# Side-chain swaps in a nanobody against a Bacteroidota ATPase

Target, an ATPase from Bacteroidota: MNEALTILDAVPACTVINTRIMHAPKDQVFSAWAEPDLLKKWWGPNGFSNSFHLFDFSEGGRWSFIMHGPDGRNYPNESQFVKINPPELIVLNHLSNPKFQVQASFEELPDDRTRLGFTMIFPTEEECNALRAFVHEKNEENFNRLEAVLSGM

Starting nanobody (numbered sequentially, not by an antibody scheme): QVQLQESGGGLVQAGGSLRLSCAASERLSDLLAAGWFRQGPGKEREFAAAIILASGITYYADSVKGRFTISRDNDKNTVYLQMNSLKPDDTAVYYCAAIMTLYNVDTSEEEDYDYWGQGTQVTVSS

The two are predicted to dock like this:
Amino acid sequence: MNEALTILDAVPACTVINTRIMHAPKDQVFSAWAEPDLLKKWWGPNGFSNSFHLFDFSEGGRWSFIMHGPDGRNYPNESQFVKINPPELIVLNHLSNPKFQVQASFEELPDDRTRLGFTMIFPTEEECNALRAFVHEKNEENFNRLEAVLSGM
Amino acid sequence: QVQLQESGGGLVQAGGSLRLSCAASERLSDLLAAGWFRQGPGKEREFAAAIILASGITYYADSVKGRFTISRDNDKNTVYLQMNSLKPDDTAVYYCAAIMTLYNVDTSEEEDYDYWGQGTQVTVSS
């Protein structure tokens, strides 16, 4: 499977999905992903912070950064954007281990709300089964952090 | 900061059984995985077993498969290693280890483990 060239099918056995209704307009929620000064504030589970080395927000662009864990351990991270359709869709490949694709979708709802879909697609059913419960819980933490950023805008 | 403390090591005759315990200072649900590594006399530390703590999925080195069982009790924040049919070659210091996050995860690779216990000696007499 060549993730660098393909938007993957979200086969249920290989996929973890989180959704949340954000109380902000679609363009505003999308901007929290598109602007590095906003994205670095919420990306990752509780206790993590980020130092961006490279953030080329374009199709094929690279996103290189270090995640700083709550106990001081650093996790180098490399991703590549596959598709960007503002303000509707962002697809990126997580190139460092573990490998997976993220598909973020932004659906307009009434009253200046947005349904955010966050789909993670793993290379195998075995890896997805092993990581599913942990990843789903940590993605919910990530959404809480995103809500906090949006509320302060 | 996660602290890990092993217990249950000791001397046992070949063919016998022993259960190791590893108490964690944090909830197991805040960790991705736990594992056991061992270092025999004059040998490099090697992988023995791992468990993905949320799912319960387990992995074993070929040398222990079928004889060792890793498990956990989330209510007690404790990981276990049940060792059956012990052989003299199982003599080692056994280390409990844990991985905090999914980044750089290979549960058989000791470099991917973030936290380590001090080890407990297991000696299997012939």

All structures and changes in binding described here were predicted by computation, and none was measured.

Round 1. The swap was Asp114→Asn in the binder's CDR3, where the aspartate lay against target Arg73, formed a salt bridge with it and hydrogen-bonded to target Tyr75. The modelled interface improved, and the variant became the baseline. Asn114 hydrogen-bonded to target Asp71 and Tyr75 and stayed against Arg73, while binder Gln1 and Tyr115 lost their hydrogen bonds to Asp71. Removing a negative charge beside Asp71 probably outweighed the loss of the salt bridge.

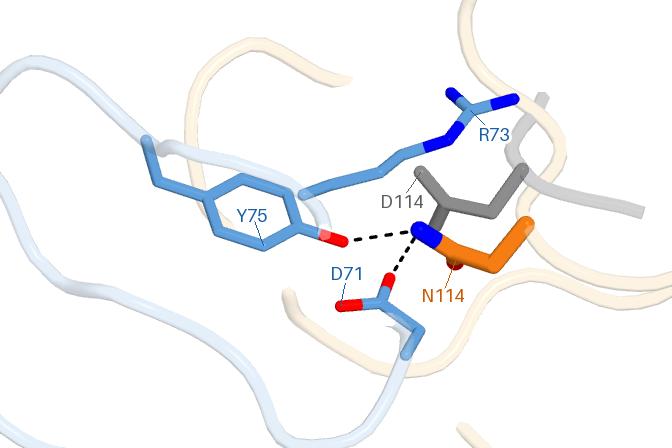
Asp114→Asn, with the old side chain in gray, the new one in orange, and target Asp71, Arg73 and Tyr75 in blue. Dashes in these pictures mark polar contacts in a single prediction; the text counts only contacts that most of the models share.

Round 2. Ala54→Gly removed a CDR2 methyl group that rested on Ala133 and Phe134, in a helical part of the target. The variant scored level with the baseline and was not kept. Glycine only grazed Ala133, which suggested that the methyl's packing contributed little.

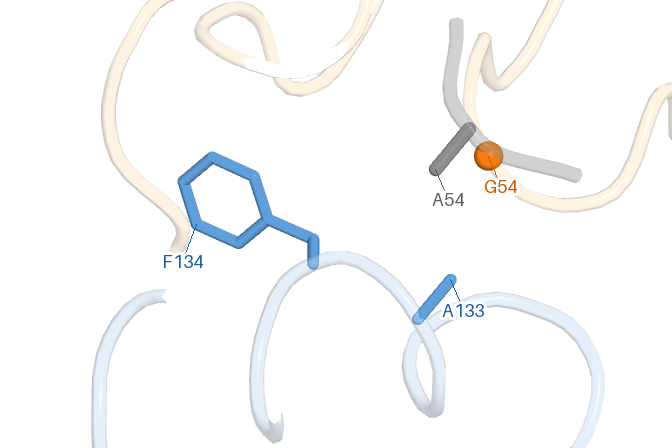
Ala54→Gly beside target Ala133 and Phe134.

Round 3. In CDR3, Thr101→Ile replaced a residue in contact with target Tyr75. The calculation had no clear preference, so threonine stayed. Isoleucine reached target Phe48 as well as Tyr75, but its neighbors shifted: binder Leu102 exchanged target Phe134 for Leu131, and binder Tyr103 left target Met67 and His94 for Pro76. These gains and losses may have cancelled.

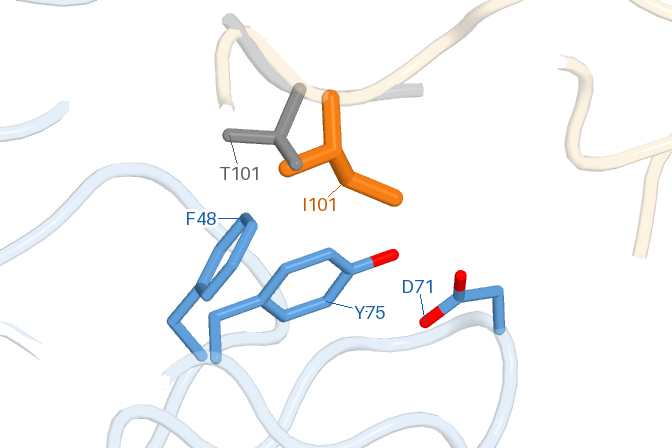
Thr101→Ile with target Phe48, Asp71 and Tyr75.

Round 4. Leu102→Met changed a CDR3 side chain that sat against target Pro98 and Phe134. It scored above the baseline and was carried forward. Methionine kept Pro98 and contacted target Phe100 and Val135 in place of Phe134. Its longer, unbranched chain seemed to reach further into the hydrophobic pocket between the target's strand and helix.

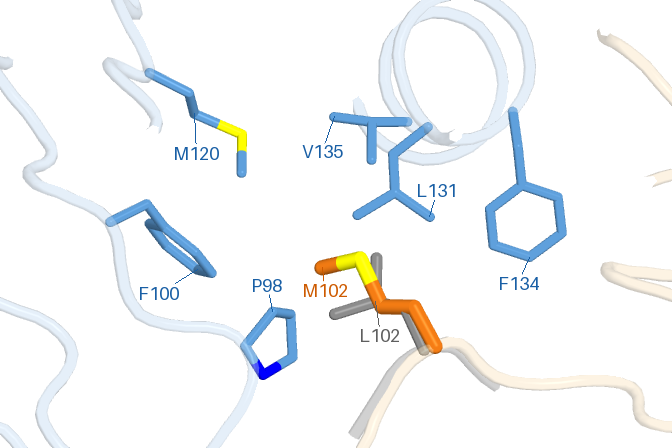
Leu102→Met among target Pro98, Phe100, Met120, Leu131, Phe134 and Val135.

Round 5. The CDR3 swap Met100→Leu altered a residue touching the target loop at Pro70 and Asp71. The calculation favored it, and it entered the baseline. Leucine retained those partners and added target Phe48, which binder Thr101 now also touched. A compact, branched side chain probably fitted this surface more snugly than flexible methionine.

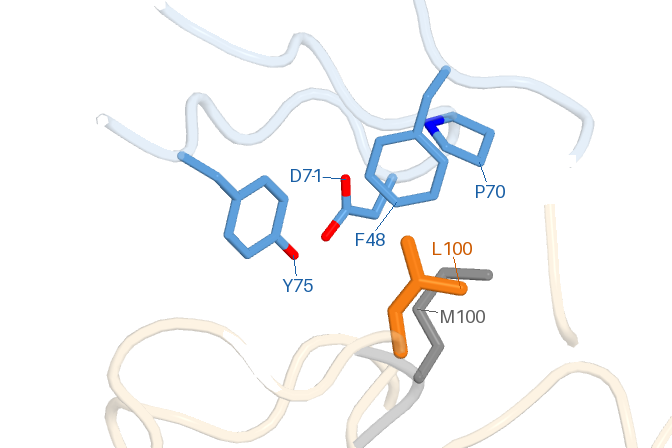
Met100→Leu near target Phe48, Pro70, Asp71 and Tyr75.

Round 6. Leu100→Phe put an aromatic ring where the binder's leucine met target Phe48, Pro70 and Asp71. The modelled interface deteriorated, and leucine was retained. The ring held Phe48 and Pro70 but not Asp71, and binder Thr101, Met102 and Tyr103 lost contact with target Phe48, Leu131 and Asn77, respectively. The extra bulk may have displaced the adjoining stretch of CDR3.

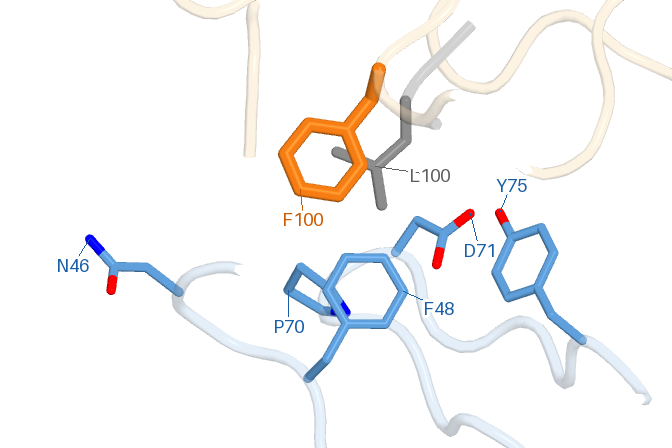
Leu100→Phe with target Asn46, Phe48, Pro70, Asp71 and Tyr75.

Round 7. Tyr103→Phe took the hydroxyl off a CDR3 ring lying among target Met67, Tyr75, Asn77, His94 and Pro98. This swap was favored by the calculation and was kept. Phenylalanine preserved those contacts except for Asn77. The site apparently suited a plain ring, perhaps because partly burying a hydroxyl costs energy unless a good hydrogen bond repays it.

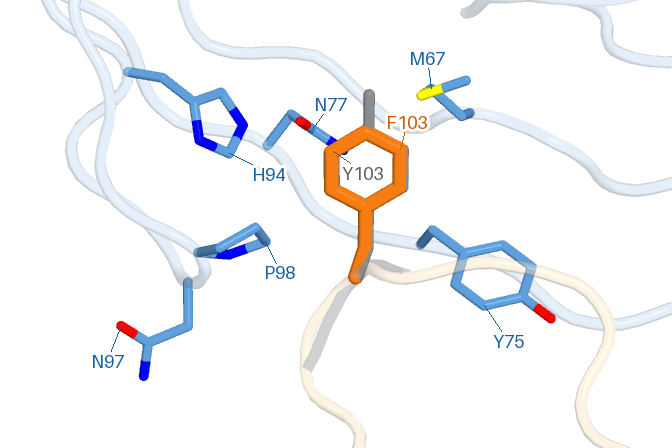
Tyr103→Phe among target Met67, Tyr75, Asn77, His94 and Pro98.

Round 8. Two swaps came together, Arg27→Tyr in CDR1 and Met102→Ala in CDR3. The arginine formed a salt bridge with target Glu137, and the methionine by now touched target Pro98, Phe100, Leu131 and Val135. The pair scored far below the baseline and was dropped. Tyr27 found no lasting partner, and Ala102 only brushed the pocket. Binder Ser55 also lost its hydrogen bond to the backbone of target Ala130, and binder Phe103 left target His94. Either the emptied pocket or the broken salt bridge could have been responsible.

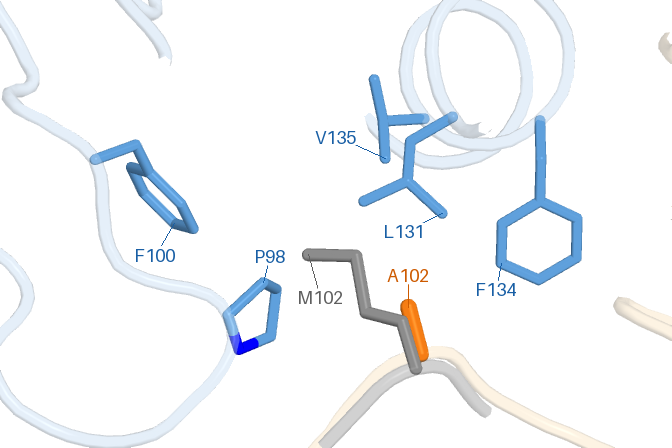
Met102→Ala with target Pro98, Phe100, Leu131, Phe134 and Val135.

Round 9. Met102→Thr, made alone, replaced the same methionine in the target pocket lined by Pro98, Phe100, Leu131 and Val135. It was strongly disfavored by the calculation, so methionine remained. Threonine reached only target Pro98 and Phe134. Binder Phe103 traded target His94 for Phe48, and CDR2 lost the Ser55 hydrogen bond and the contact of Ile57 with target Asn129. A short, partly polar side chain probably could not fill a space that suited methionine better even than leucine.

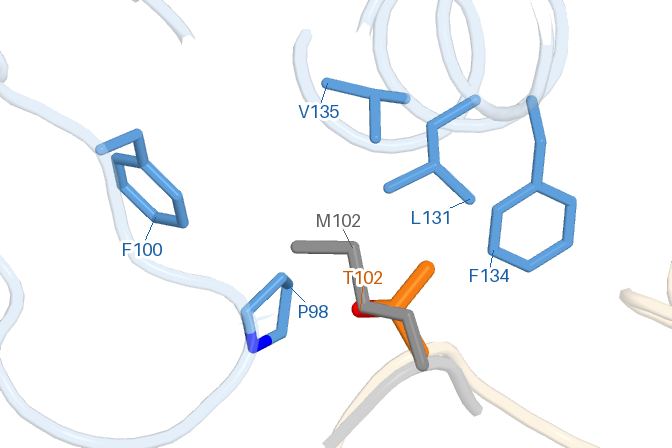
Met102→Thr with target Pro98, Phe100, Leu131, Phe134 and Val135.

Round 10. Phe103→Trp enlarged the CDR3 ring that contacted target Met67, Tyr75, His94 and Pro98. The variant scored below the baseline and was set aside. Tryptophan kept all those partners and added target Phe100, so the contacts did not explain the result. Like tyrosine, it may have brought more size and polarity than the site comfortably accepted.

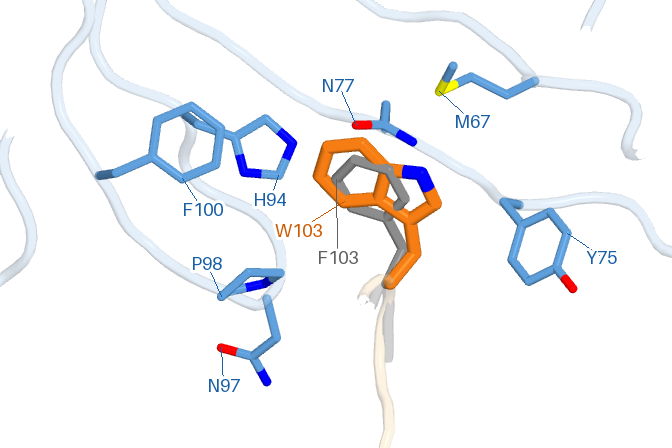
Phe103→Trp among target Met67, Tyr75, His94, Pro98 and Phe100.

Round 11. Glu111→Pro changed a CDR3 residue whose backbone hydrogen-bonded to target Arg73. The modelled interface neither improved nor deteriorated appreciably, and the baseline stood. Proline made the same backbone bond, suggesting that the glutamate side chain mattered little here.

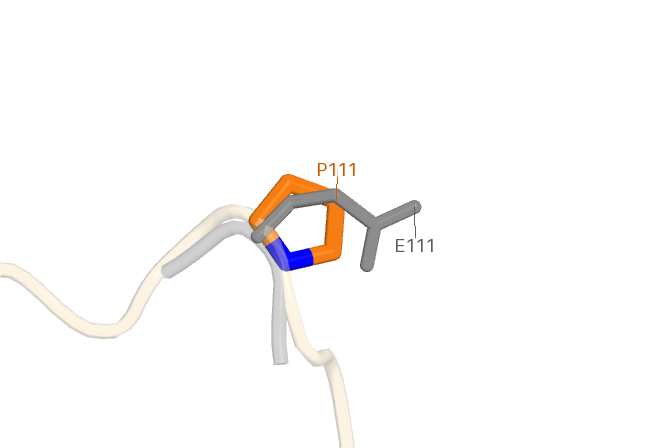
Glu111→Pro, with no target residue near enough to be drawn.

Round 12. Asn104→Val and Glu111→Lys were combined in CDR3. The asparagine shared a backbone-to-backbone hydrogen bond with target Asn97, and the glutamate's backbone bonded to target Arg73. The calculation heavily disfavored the pair, and neither swap was kept. Lys111 preserved the Arg73 bond, whereas Val104 lost Asn97 and lay against target Tyr75. Binder Ser55 came away from target Ala130, and binder Met102 from target Leu131. Valine branches close to the backbone and may have reshaped the loop, although a positive charge near Arg73 could also have contributed.

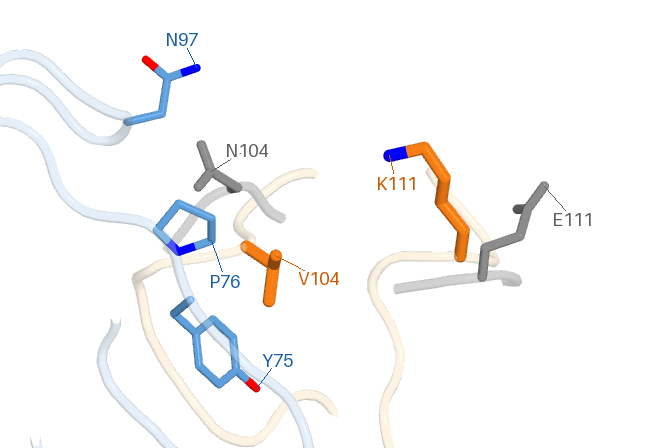
Asn104→Val and Glu111→Lys, with target Tyr75, Pro76 and Asn97.

Round 13. Leu31→Phe in CDR1 accompanied Asn104→Thr in CDR3. The leucine only skimmed target Phe134, while the asparagine made its backbone bond to target Asn97. The modelled interface deteriorated sharply, leaving the baseline as it was. Phe31 stayed just as peripheral, and Thr104 lost the bond and made only faint contact with target Arg73 and Tyr75. The binder's Ser55 hydrogen bond and Ile57 contact with target Asn129 also disappeared. Threonine branches as valine does, which pointed to a shared problem at position 104, though neither swap there was tested alone.

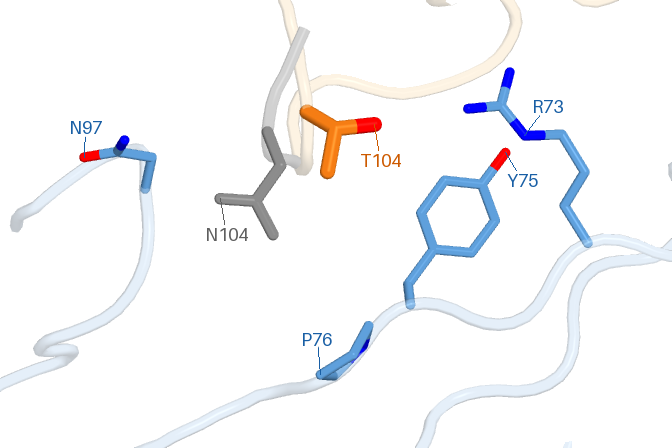
Asn104→Thr near target Arg73, Tyr75, Pro76 and Asn97.

Round 14. Leu32→Ile moved the branch point of a CDR1 side chain resting on target Phe134. It scored far below the baseline and was discarded. Isoleucine touched target Leu131 as well as Phe134, but the binder lost the Ser55 hydrogen bond, the Ile57 contact with target Asn129 and the Thr101 contact with target Phe48. The altered shape may have unsettled the neighboring loops, at a cost well beyond the local gain.

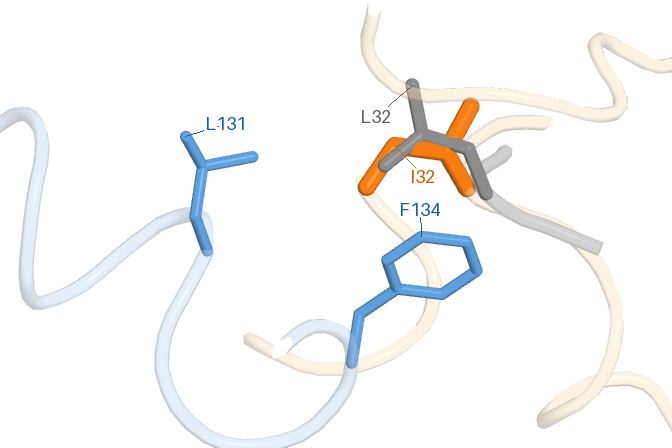
Leu32→Ile beside target Leu131 and Phe134.

Round 15. At the end of CDR3, Tyr115→Asp replaced a residue that leaned on target Asp71. The swap was strongly disfavored by the calculation, and tyrosine stayed. Aspartate made no persistent target contact. Binder Phe103 gained target Phe48 as binder Leu100 lost it, and CDR2 lost the Ser55 hydrogen bond and the contact of Ala54 with target Phe134. Repulsion from Asp71 was a plausible cause, as at position 114, along with the removal of the ring.

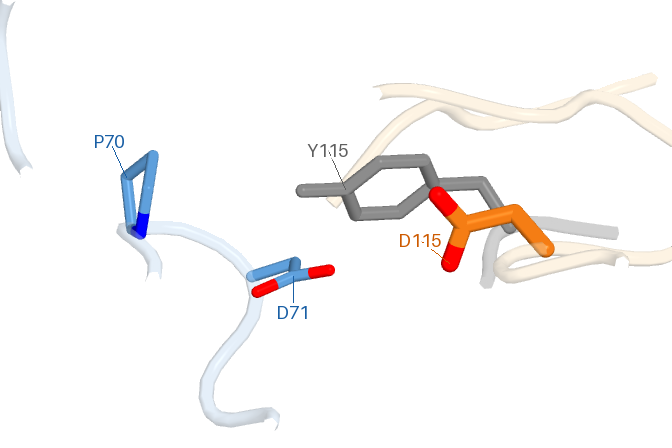
Tyr115→Asp next to target Pro70 and Asp71.

Round 16. Leu100→Asn introduced an amide of similar size where the CDR3 leucine contacted target Phe48, Pro70 and Asp71. A large deterioration of the modelled interface followed, and the swap was not taken up. Asparagine only grazed target Pro70, Asp71, Tyr75 and Phe134, while binder Ala54 and Ser55 lost contacts along the target's helical edge. Together with the methionine and phenylalanine results, this suggested a need for both nonpolar character and moderate size.

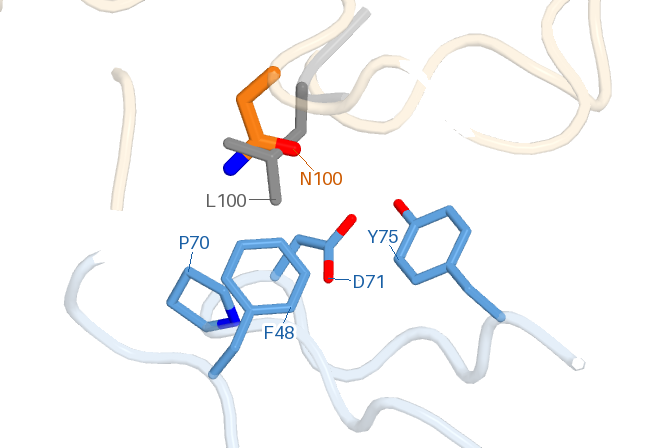
Leu100→Asn with target Phe48, Pro70, Asp71 and Tyr75.

Round 17. Ile57→Thr in CDR2 was paired with Asn114→Val in CDR3. The isoleucine touched target Asn129 and Ala130, and the asparagine hydrogen-bonded to target Asp71 and Tyr75 while lying against Arg73. The pair scored above the baseline, and both swaps were carried forward. Thr57 kept only Ala130, and Val114 rested on Asp71 and Arg73 without the hydrogen bonds. Binder Asp112 took over a backbone bond to Arg73 from binder Tyr113 and added a salt bridge, and binder Phe103 reached target Phe100. The rearrangement around Arg73 may have helped, but the credit could not be assigned to either swap.

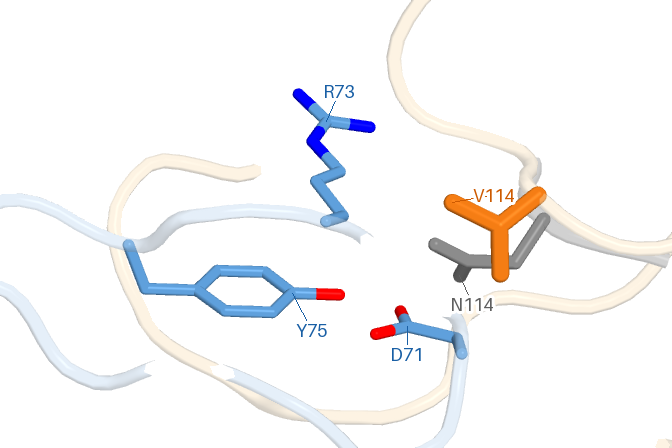
Asn114→Val with target Asp71, Arg73 and Tyr75.

Round 18. Ser29→Tyr and Leu32→Ile were made together in CDR1. The serine lightly touched target Phe134, Glu137 and Lys138, and the leucine sat against Phe134. The calculation strongly disfavored the combination, which was not kept. Both new residues made much the same contacts as the old, but binder Met102 lost target Leu131, binder Phe103 lost target Phe100, and binder Asp112 lost its backbone bond to target Arg73. Given round 14, isoleucine could have accounted for the drop, leaving the effect of tyrosine unknown.

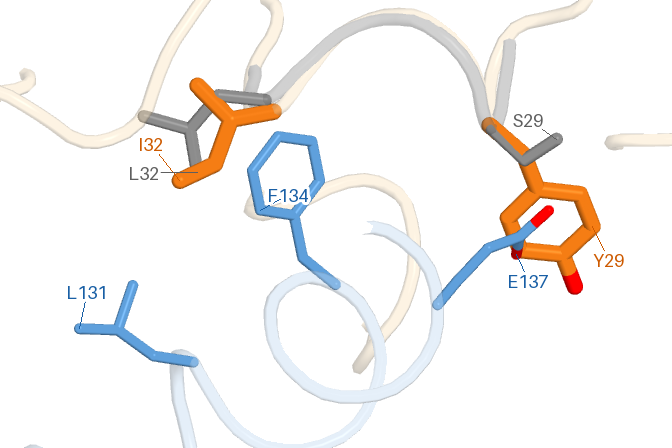
Ser29→Tyr and Leu32→Ile near target Leu131, Phe134 and Glu137.

The best design overall came from round 17. It differed from the start by Ile57→Thr, Met100→Leu, Leu102→Met, Tyr103→Phe and Asp114→Val, the last by way of asparagine. Its predicted binding was far better than that of the starting nanobody, and its interface was modelled with confidence.

Final nanobody: QVQLQESGGGLVQAGGSLRLSCAASERLSDLLAAGWFRQGPGKEREFAAAIILASGTTYYADSVKGRFTISRDNDKNTVYLQMNSLKPDDTAVYYCAAILTMFNVDTSEEEDYVYWGQGTQVTVSS

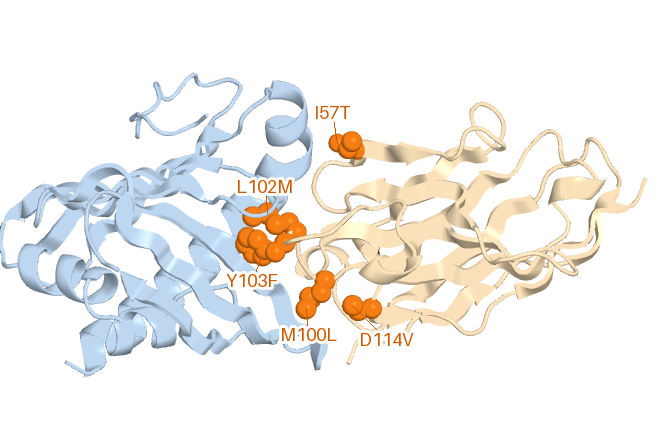
The final complex, with the target in pale blue, the binder in pale orange and the side chains that differ from the start as orange spheres.

Against this target, the predictions favored a hydrophobic CDR3 core with closely matched side chains. They preferred leucine at binder position 100, against target Phe48 and Pro70, and methionine at 102, reaching target Phe100, Leu131 and Val135. At 103 they preferred phenylalanine, among target Met67, Tyr75, His94 and Pro98. Asparagine at 104 preserved the backbone bond to target Asn97.

Around that core, the favored designs placed an uncharged residue at 114 and tyrosine at 115 beside target Asp71, and the best one paired binder Asp112 with target Arg73. Along the target's helical edge, it had binder Leu32 on Phe134, binder Arg27 paired with Glu137, and binder Ser55 bonded to the Ala130 backbone. That last bond vanished in most of the heavily disfavored variants, although Ser55 itself was never swapped. Glycine at 54, isoleucine at 101 and proline at 111 made little difference.

The predictions argued against phenylalanine or asparagine at binder position 100, short side chains at 102, larger or more polar aromatics at 103, isoleucine at 32, and aspartate at 114 or 115. On the weaker evidence of paired swaps, they also argued against valine or threonine at 104.